# A nanobody against S-adenosylmethionine decarboxylase

Let's begin with the surface our nanobody covers: a mostly helical patch on the S-adenosylmethionine decarboxylase proenzyme from Pseudomonadota, where alanines and a leucine lie among polar and acidic side chains. Every structure and outcome here comes from prediction, with no assay behind it.

The target: MSATVASYLPCGRHLIADLYGVAAEKLRDASSMEALLRAAAEAAGAHILFSHFHSFDAGQGITGVVLLAESHITIHTWPEHGYAALDIFICGQAQAELALQYIKQSLAATHCELNRIQRGQSKM

The starting nanobody: EVQLVESGGGVVQPGGSLRLSCVASRITFLSNFMAWYRQTPGNQRDWLATISNETLINYADSVKGRFTVSRDNAKNTVYLQMNSLRPEDTALYYCRDLLNDYWGQGTLVTVSS

Backbone model:
């Protein structure tokens, strides 16, 4: 009770990553993608609350979310372009960076364009 | 085939220290993502720390400030330095290769007076 002010700050790192050069088969299987993103959350030390992944018809890709006590990870894929739009919002830069590194390496992405956004901080 | 072997466990008094080692054999380099876990009786395995090959490190709140993870890539070894040990740290400690999902067999740490 007495420690709530010091331990409760709305903040988080939001990594918005475009992953390119990913083999199409890695971007089509919702079960494998769910397992991968859950593993990335575990590697980062995050607590998973729920996940759900949807496969589009004819292998057109996947969209999915992993909900975390610390926020979330989302992905949307275009297998025919070897492309995944990945978003990681987690408290603590080290946690978000670890999750990103895990996903990039597991998907064997050949190129990543990354934007880092700090959330929740006062502008001043 | 990769084999992870933990060592350094044992019996120690509260307030004591232990250093665990995890040696990865049959590979040329230690995985880019290594972690320590522990399992207490009646519970699931708990994540304790992750270390990347780029020295990004994260700890569970329960061990932050008391435990330190490090790696020596030349020796294919990950270490867990455990200080200020308490009876609730009694557990089987596991090393894990997060990228390839290999686990060691564990090393037992018992903290009792």
């Amino acid at each position: 009770m007495s420690a709530t002010v010091a331990s409760y700050l709305p903040c988080g790192r939001h990594l918005i990553a475009d992953l390119y050069g990913v083999a199409a088969e890695k971007l089509r299987d919702a079960s494998s993608m769910e397992a991968l993103l859950r593993a990335a959350a575990e590697a980062a030390g995050a607590h998973i609350l729920f996940s759900h992944f949807h496969s589009f018809d004819a292998g057109q890709g996947i969209t999915g979310v992993v909900l975390l006590a610390e926020s979330h990870i989302t992905i949307h894929t275009w297998p025919e372009h070897g492309y995944a739009a990945l978003d990681i919002f987690i408290c603590g830069q080290a946690q978000a960076e670890l999750a990103l590194q895990y996903i990039k390496q597991s998907l064997a992405a050949t190129h990543c364009e990354l934007n880092r956004i700090q959330r929740g901080q006062s502008k001043m | 085939e990769v084999q992870l072997v933990e060592s350094g466990g044992g019996v120690v008094q509260p307030g004591g220290s232990l250093r665990l080692s995890c040696v990865a054999s049959r590979i040329t380099f230690l995985s880019n993502f290594m972690a320590w876990y522990r399992q207490t009786p009646g519970n699931q395995r708990d994540w304790l720390a992750t270390i990347s090959n780029e020295t990004l490190i994260n700890y569970a709140d329960s061990v932050k400030g008391r435990f330190t993870v490090s790696r020596d890539n030349a020796k294919n070894t990950v270490y867990l330095q455990m200080n200020s040990l308490r009876p609730e740290d009694t557990a089987l400690y596991y090393c894990r290769d997060l990228l390839n999902d290999y686990w060691g067999q564990g090393t037992l740490v018992t903290v009792s007076s």

We number sequentially along each chain, without an antibody numbering scheme. The patch spans the target's Ala39 to Ala44 and Ala94 to Gln105, plus an adjoining loop. Each variant is built on the best design so far, the current lead, and compared with it. All substitutions are in the binder.

## 1. N32S, I57L and R96F

Together, N32S, I57L and R96F are predicted to weaken binding. In the starting design, the binder's Asn32 in CDR1 hydrogen-bonds to the target's Gln105, Ile57 in CDR2 grazes target Ala94, and Arg96 in CDR3 forms a salt bridge with target Glu42. The variant has no reliable pose. Phenylalanine cannot pair with an acid as arginine does, but we can't separate the three effects, and we keep the starting design.

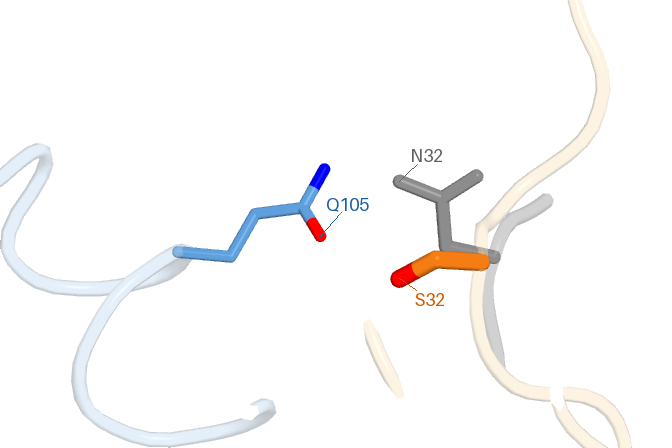
N32S near target Gln105, with the variant laid onto the earlier pose, the old side chain gray, the new one orange and target residues blue. Dashes in these pictures mark polar contacts in a single prediction; the text goes by what most predictions agree on, which may be fewer bonds.

## 2. I57K

Next to the current lead, the I57K variant is predicted to bind worse. We have exchanged a hydrophobic side chain for a long, charged one at the rim, and no dependable pose emerges. Since isoleucine only brushes the target's Ala94, the contacts offer little explanation. The lead stays.

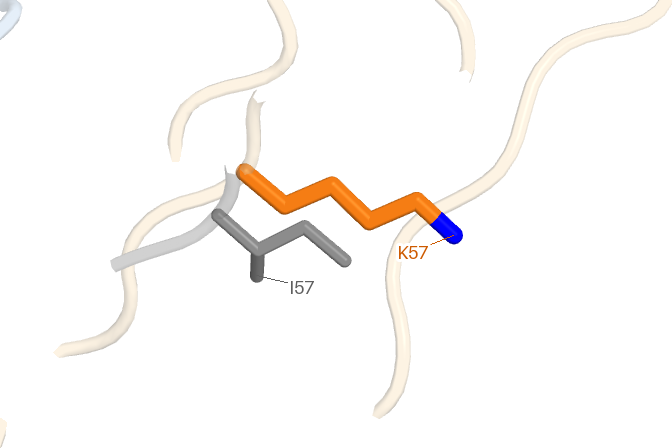
I57K, with no target residue close enough to draw.

## 3. S52A, I57K and L99N

The sequence containing S52A, I57K and L99N is modelled to bind much more tightly, and becomes the current lead. In CDR2, Ser52 grazes the target's Leu98 and Gln101, while Ala52 grazes only Leu98. Lys57 lightly touches target Ala94 and Leu98. In CDR3, Leu99 rests against target Gln105, whereas the polar Asn99 skims Tyr102, Gln105 and Ser106.

Meanwhile, the binder's Asn32 lets go of target Gln105, and its Glu54 loses a hydrogen bond to target Gln101. These contacts don't account for the gain, and we can't credit any one substitution. Notice, though, that I57K fared poorly alone, so its neighbours seem to matter.

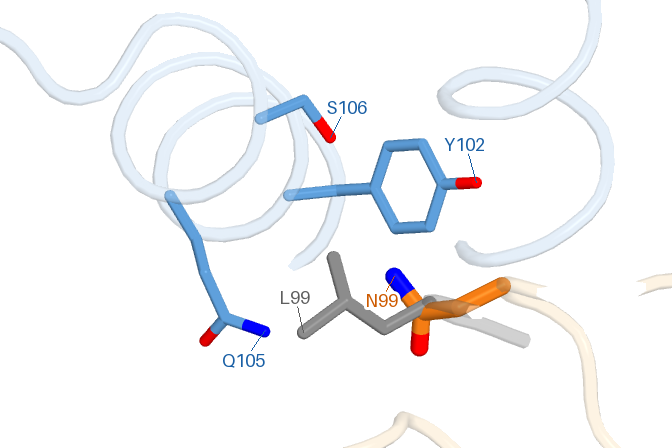
L99N with target Tyr102, Gln105 and Ser106.

## 4. F33W

With F33W, the binder appears in the model to bind far less tightly. Phe33, in CDR1, lies against the target's Leu98, Gln101 and Tyr102, a good setting for a flat, nonpolar ring. Tryptophan yields no trustworthy pose, perhaps because its larger ring fits this space poorly. We keep phenylalanine.

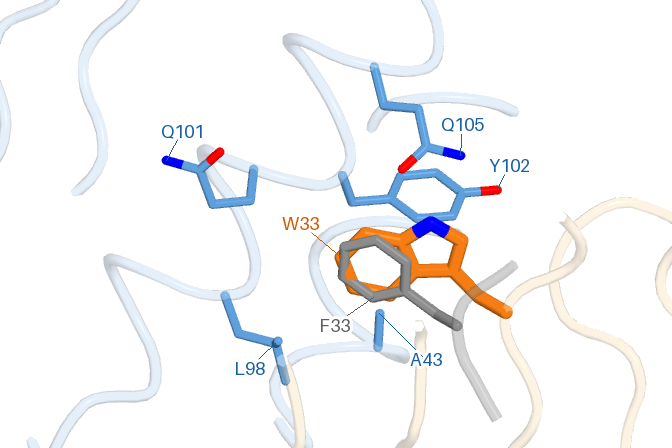
F33W with target Ala43, Leu98, Gln101, Tyr102 and Gln105.

## 5. L98I

With L98I, the binder is expected to bind more tightly, and we carry it forward. The binder's own Leu98, in CDR3, sits against target Ala43 and makes a backbone hydrogen bond to Tyr102. Isoleucine gives up that bond but packs against target Ala39, Ala43 and Tyr102. Branching closer to the backbone may suit the shallow surface these alanines offer. The gain comes even though the binder's Asn58 loses its hydrogen bond to the backbone of target Ala44.

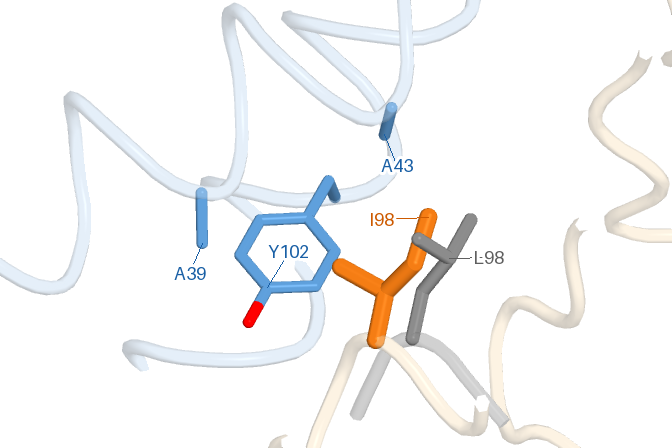
L98I with target Ala39, Ala43 and Tyr102.

## 6. F33Y

F33Y likely makes a much poorer binder than the current lead, by prediction. Tyrosine keeps phenylalanine's contacts with the target's Leu98, Gln101 and Tyr102, reaches Ala43, and adds a hydrogen bond to the backbone of Tyr102. So the contacts alone would mislead us. Burying a hydroxyl may cost more than the new bond repays, and Phe33 stays.

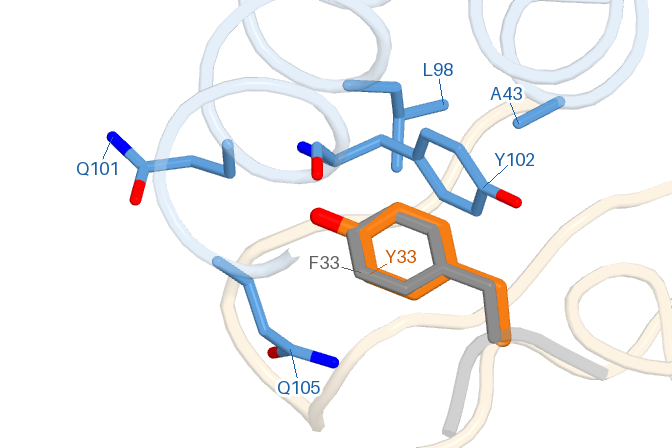
F33Y with target Ala43, Leu98, Gln101, Tyr102 and Gln105.

## 7. K57I

Restoring isoleucine with K57I is predicted to weaken binding. Lysine just brushes the target's Leu98, and isoleucine brushes Gln95 and Leu98, which hardly explains the difference. We keep Lys57: it helps in this background, although it hurt in the starting one.

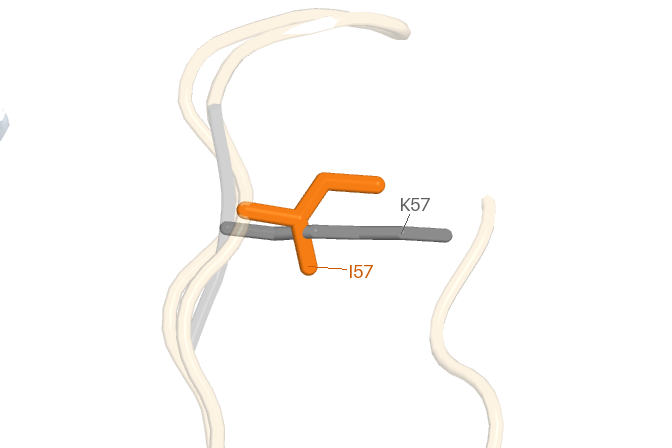
K57I, with no target residue near enough to show.

## 8. S31N

Next to the current lead, the S31N variant is computed to bind about equally well. This CDR1 position hydrogen-bonds to the target's Gln105 through its backbone, before and after. That is probably why the side chain makes so little difference. We stay with serine.

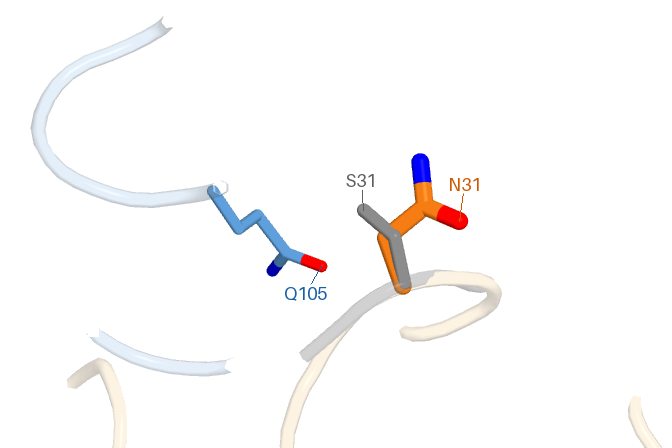
S31N with target Gln105.

## 9. F33V

The sequence containing F33V is modelled to bind much more loosely, with no reliable pose. Valine is hydrophobic but short, and presumably can't cover the target's Leu98, Gln101 and Tyr102 as the ring does. The lead is unchanged.

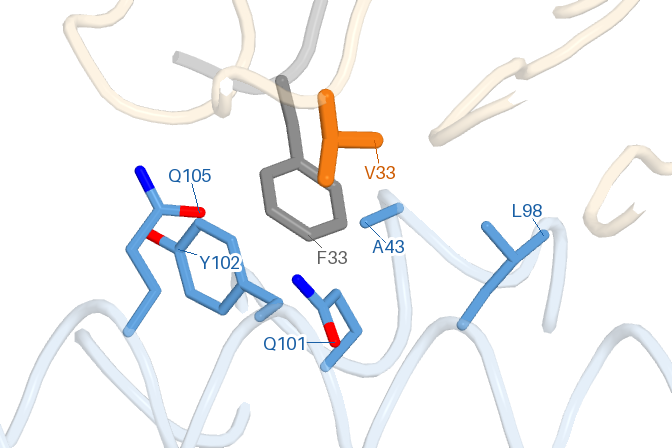
F33V with target Ala43, Leu98, Gln101, Tyr102 and Gln105.

## 10. F33Q, L56Y and N99L

With F33Q, L56Y and N99L, the modelled binder appears to bind far less tightly. Glutamine puts a polar amide where Phe33 packs. Tyrosine replaces Leu56 in CDR2, which lies against the target's Glu97, Leu98 and Gln101. Leucine returns where Asn99 skims target Tyr102 and Gln105. No convincing pose results, so we can't apportion the loss, and we keep none of them.

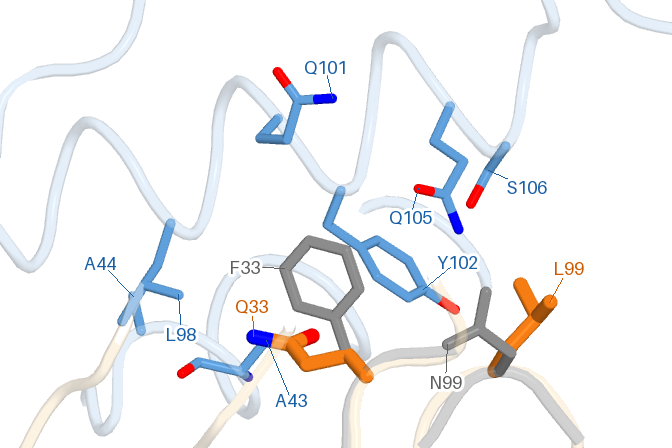
F33Q and N99L laid onto the earlier pose, with target Ala43, Ala44, Leu98, Gln101, Tyr102, Gln105 and Ser106.

## 11. L56Y

With L56Y alone, the binder is expected to bind much less tightly. Leucine fits against the target's Glu97, Leu98 and Gln101, while tyrosine retains only Gln101. A compact aliphatic side chain seems to nestle between these helix turns better than a long, rigid ring. Leu56 stays.

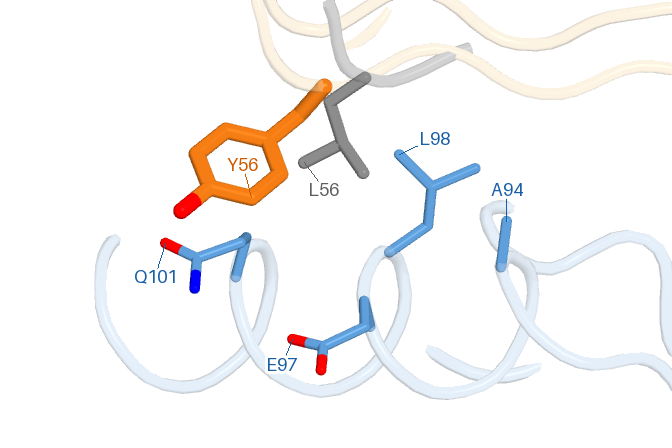
L56Y with target Ala94, Glu97, Leu98 and Gln101.

## 12. N99Y

N99Y gives what is likely a poorer binder than the current lead in the prediction. Where asparagine lightly touches the target's Tyr102 and Gln105, tyrosine presses against Tyr102. But the binder's Ser31 loses its backbone hydrogen bond to target Gln105, suggesting that the added bulk disturbs this edge of the interface. We keep Asn99.

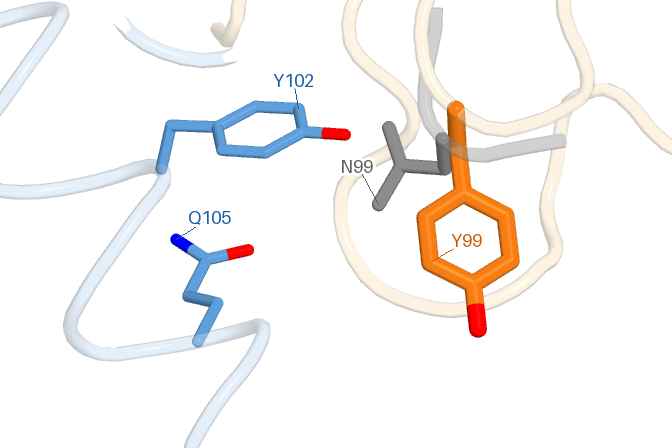
N99Y with target Tyr102 and Gln105.

## 13. R96H

R96H is predicted to weaken binding greatly. Arginine's salt bridge with the target's Glu42 becomes a hydrogen bond from histidine, which is shorter and usually uncharged. The binder's Phe33 gains packing against target Ala43, and Asn99 against target Tyr102, while Leu56 loses target Glu97. The new packing apparently can't make up for the lost charge pair, so Arg96 stays.

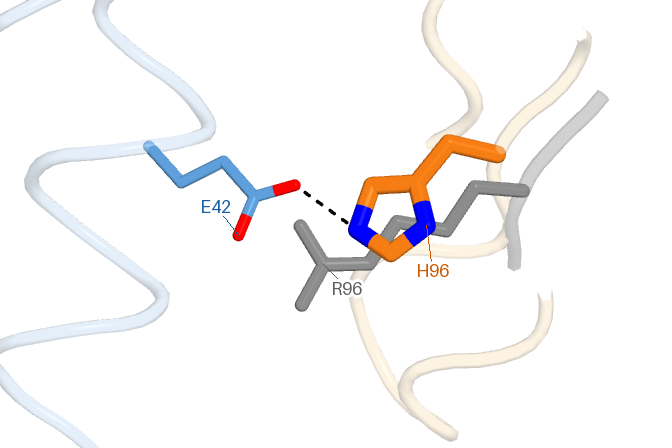
R96H with target Glu42.

## 14. N58G

Next to the current lead, the N58G variant is predicted to bind better, and takes its place. By now Asn58, in CDR2, only grazes the target's Ala94, Gln95 and Leu98, and glycine still grazes Ala94 and Leu98. Look at the neighbours: the binder's framework Trp47 now packs against target Ala44, and the backbone of its Tyr59 hydrogen-bonds to target Gln95. Removing the side chain may let the surfaces settle closer.

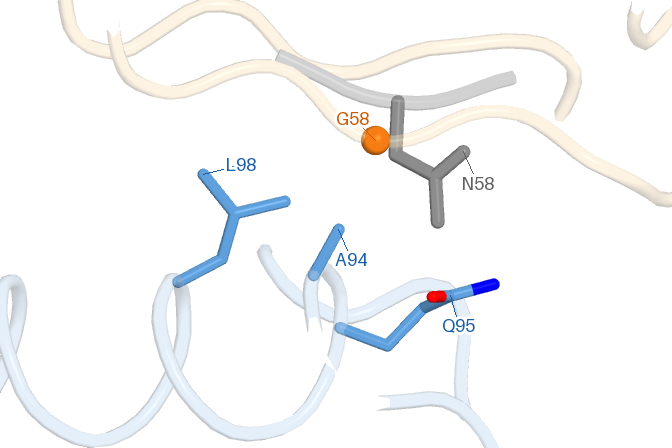
N58G with target Ala94, Gln95 and Leu98.

## 15. S31N, T50A and R96S

The sequence containing S31N, T50A and R96S is computed to bind much more loosely, without a dependable pose. Thr50, in CDR2, packs against the target's Ala43 and Leu98 and hydrogen-bonds to the Ala43 backbone, and alanine lacks its hydroxyl. Serine at 96 can't form the salt bridge with target Glu42. S31N was neutral earlier, so we suspect the other two, though neither is isolated. The lead stands.

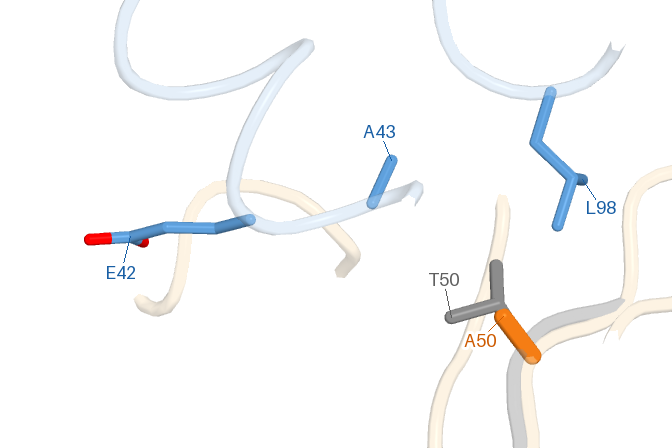
T50A laid onto the earlier pose, with target Glu42, Ala43 and Leu98.

## 16. F33V

With F33V, now alongside Gly58, the binder appears less tightly bound in the model. This time there is a pose, and the drop is milder. Valine keeps the target's Tyr102 but loses its Leu98 and Gln101, while the binder's Ile98 picks up packing against target Tyr102. This supports the idea that valine is too short, and we keep Phe33.

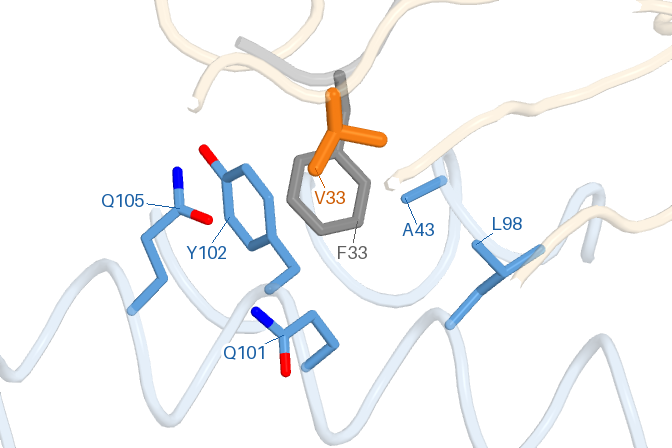
F33V with target Ala43, Leu98, Gln101, Tyr102 and Gln105.

## 17. F33I, G58P and I98K

With F33I, G58P and I98K, the binder is expected to bind far less tightly. Isoleucine removes the ring at 33, proline stiffens the backbone beside the target's Ala94 and Leu98, and lysine brings a charge to where Ile98 meets the nonpolar target Ala43. Any of these could contribute, and with no credible pose we can't say which. None is kept.

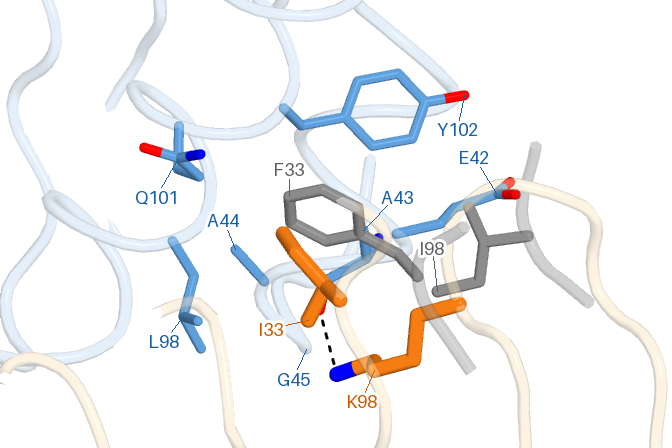
F33I and I98K with target Glu42, Ala43, Ala44, Gly45, Leu98, Gln101 and Tyr102.

## 18. F33M, G58Q and R96Y

F33M, G58Q and R96Y together likely make a much poorer binder than the current lead, according to the model. Methionine trades a flat ring for a flexible chain, glutamine restores bulk near the target's Ala94 and Leu98, and tyrosine removes the positive charge facing target Glu42. No reliable pose emerges to separate these effects, and the lead stays.

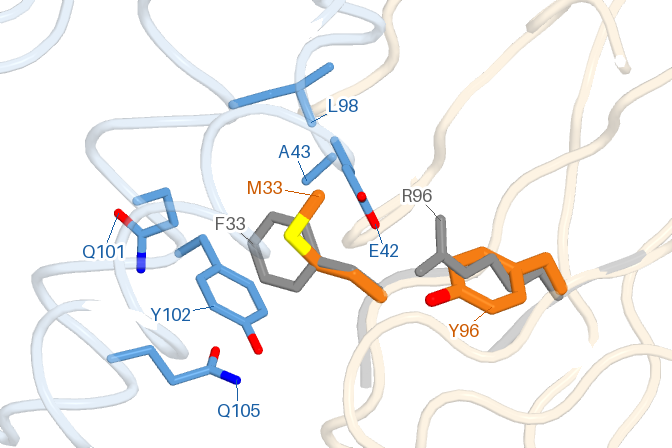
F33M and R96Y laid onto the earlier pose, with target Glu42, Ala43, Leu98, Gln101, Tyr102 and Gln105.

## What the predictions favor

The best design is variant 14, carrying S52A, I57K, N58G, L98I and L99N. It has a confidently modelled interface and is predicted to bind far better than the starting nanobody.

Its sequence: EVQLVESGGGVVQPGGSLRLSCVASRITFLSNFMAWYRQTPGNQRDWLATIANETLKGYADSVKGRFTVSRDNAKNTVYLQMNSLRPEDTALYYCRDINNDYWGQGTLVTVSS

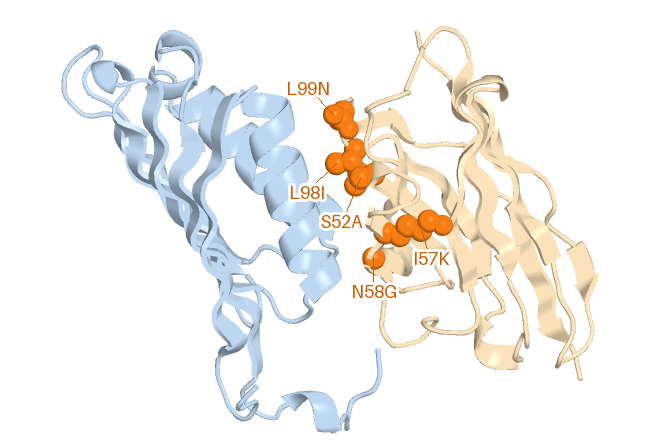
The whole final complex, with the target pale blue, the binder pale orange and side chains that differ from the start as orange spheres.

So what does this target want? The predictions favor nonpolar side chains of the right shape: Phe33 against the target's Leu98, Gln101 and Tyr102, Leu56 along target Glu97, Leu98 and Gln101, and Ile98 on target Ala43. They also favor a long, positive side chain, Arg96, facing target Glu42.

Around that core, the binder's Thr50 bonds to the backbone of target Ala43, though it is never tested alone, and its Trp47 covers target Ala44, Gly45 and Gln95. The backbones of binder Ser31 and Tyr59 hold target Gln105 and Gln95, respectively. At the binder's rim, the predictions prefer glycine at 58, asparagine over tyrosine at 99, and lysine at 57 once the other substitutions are present.

They argue against enlarging, shrinking or adding a hydroxyl to the binder's Phe33, placing tyrosine at 56, or giving up the charge at 96. Here, an extra contact does not by itself make a better predicted binder.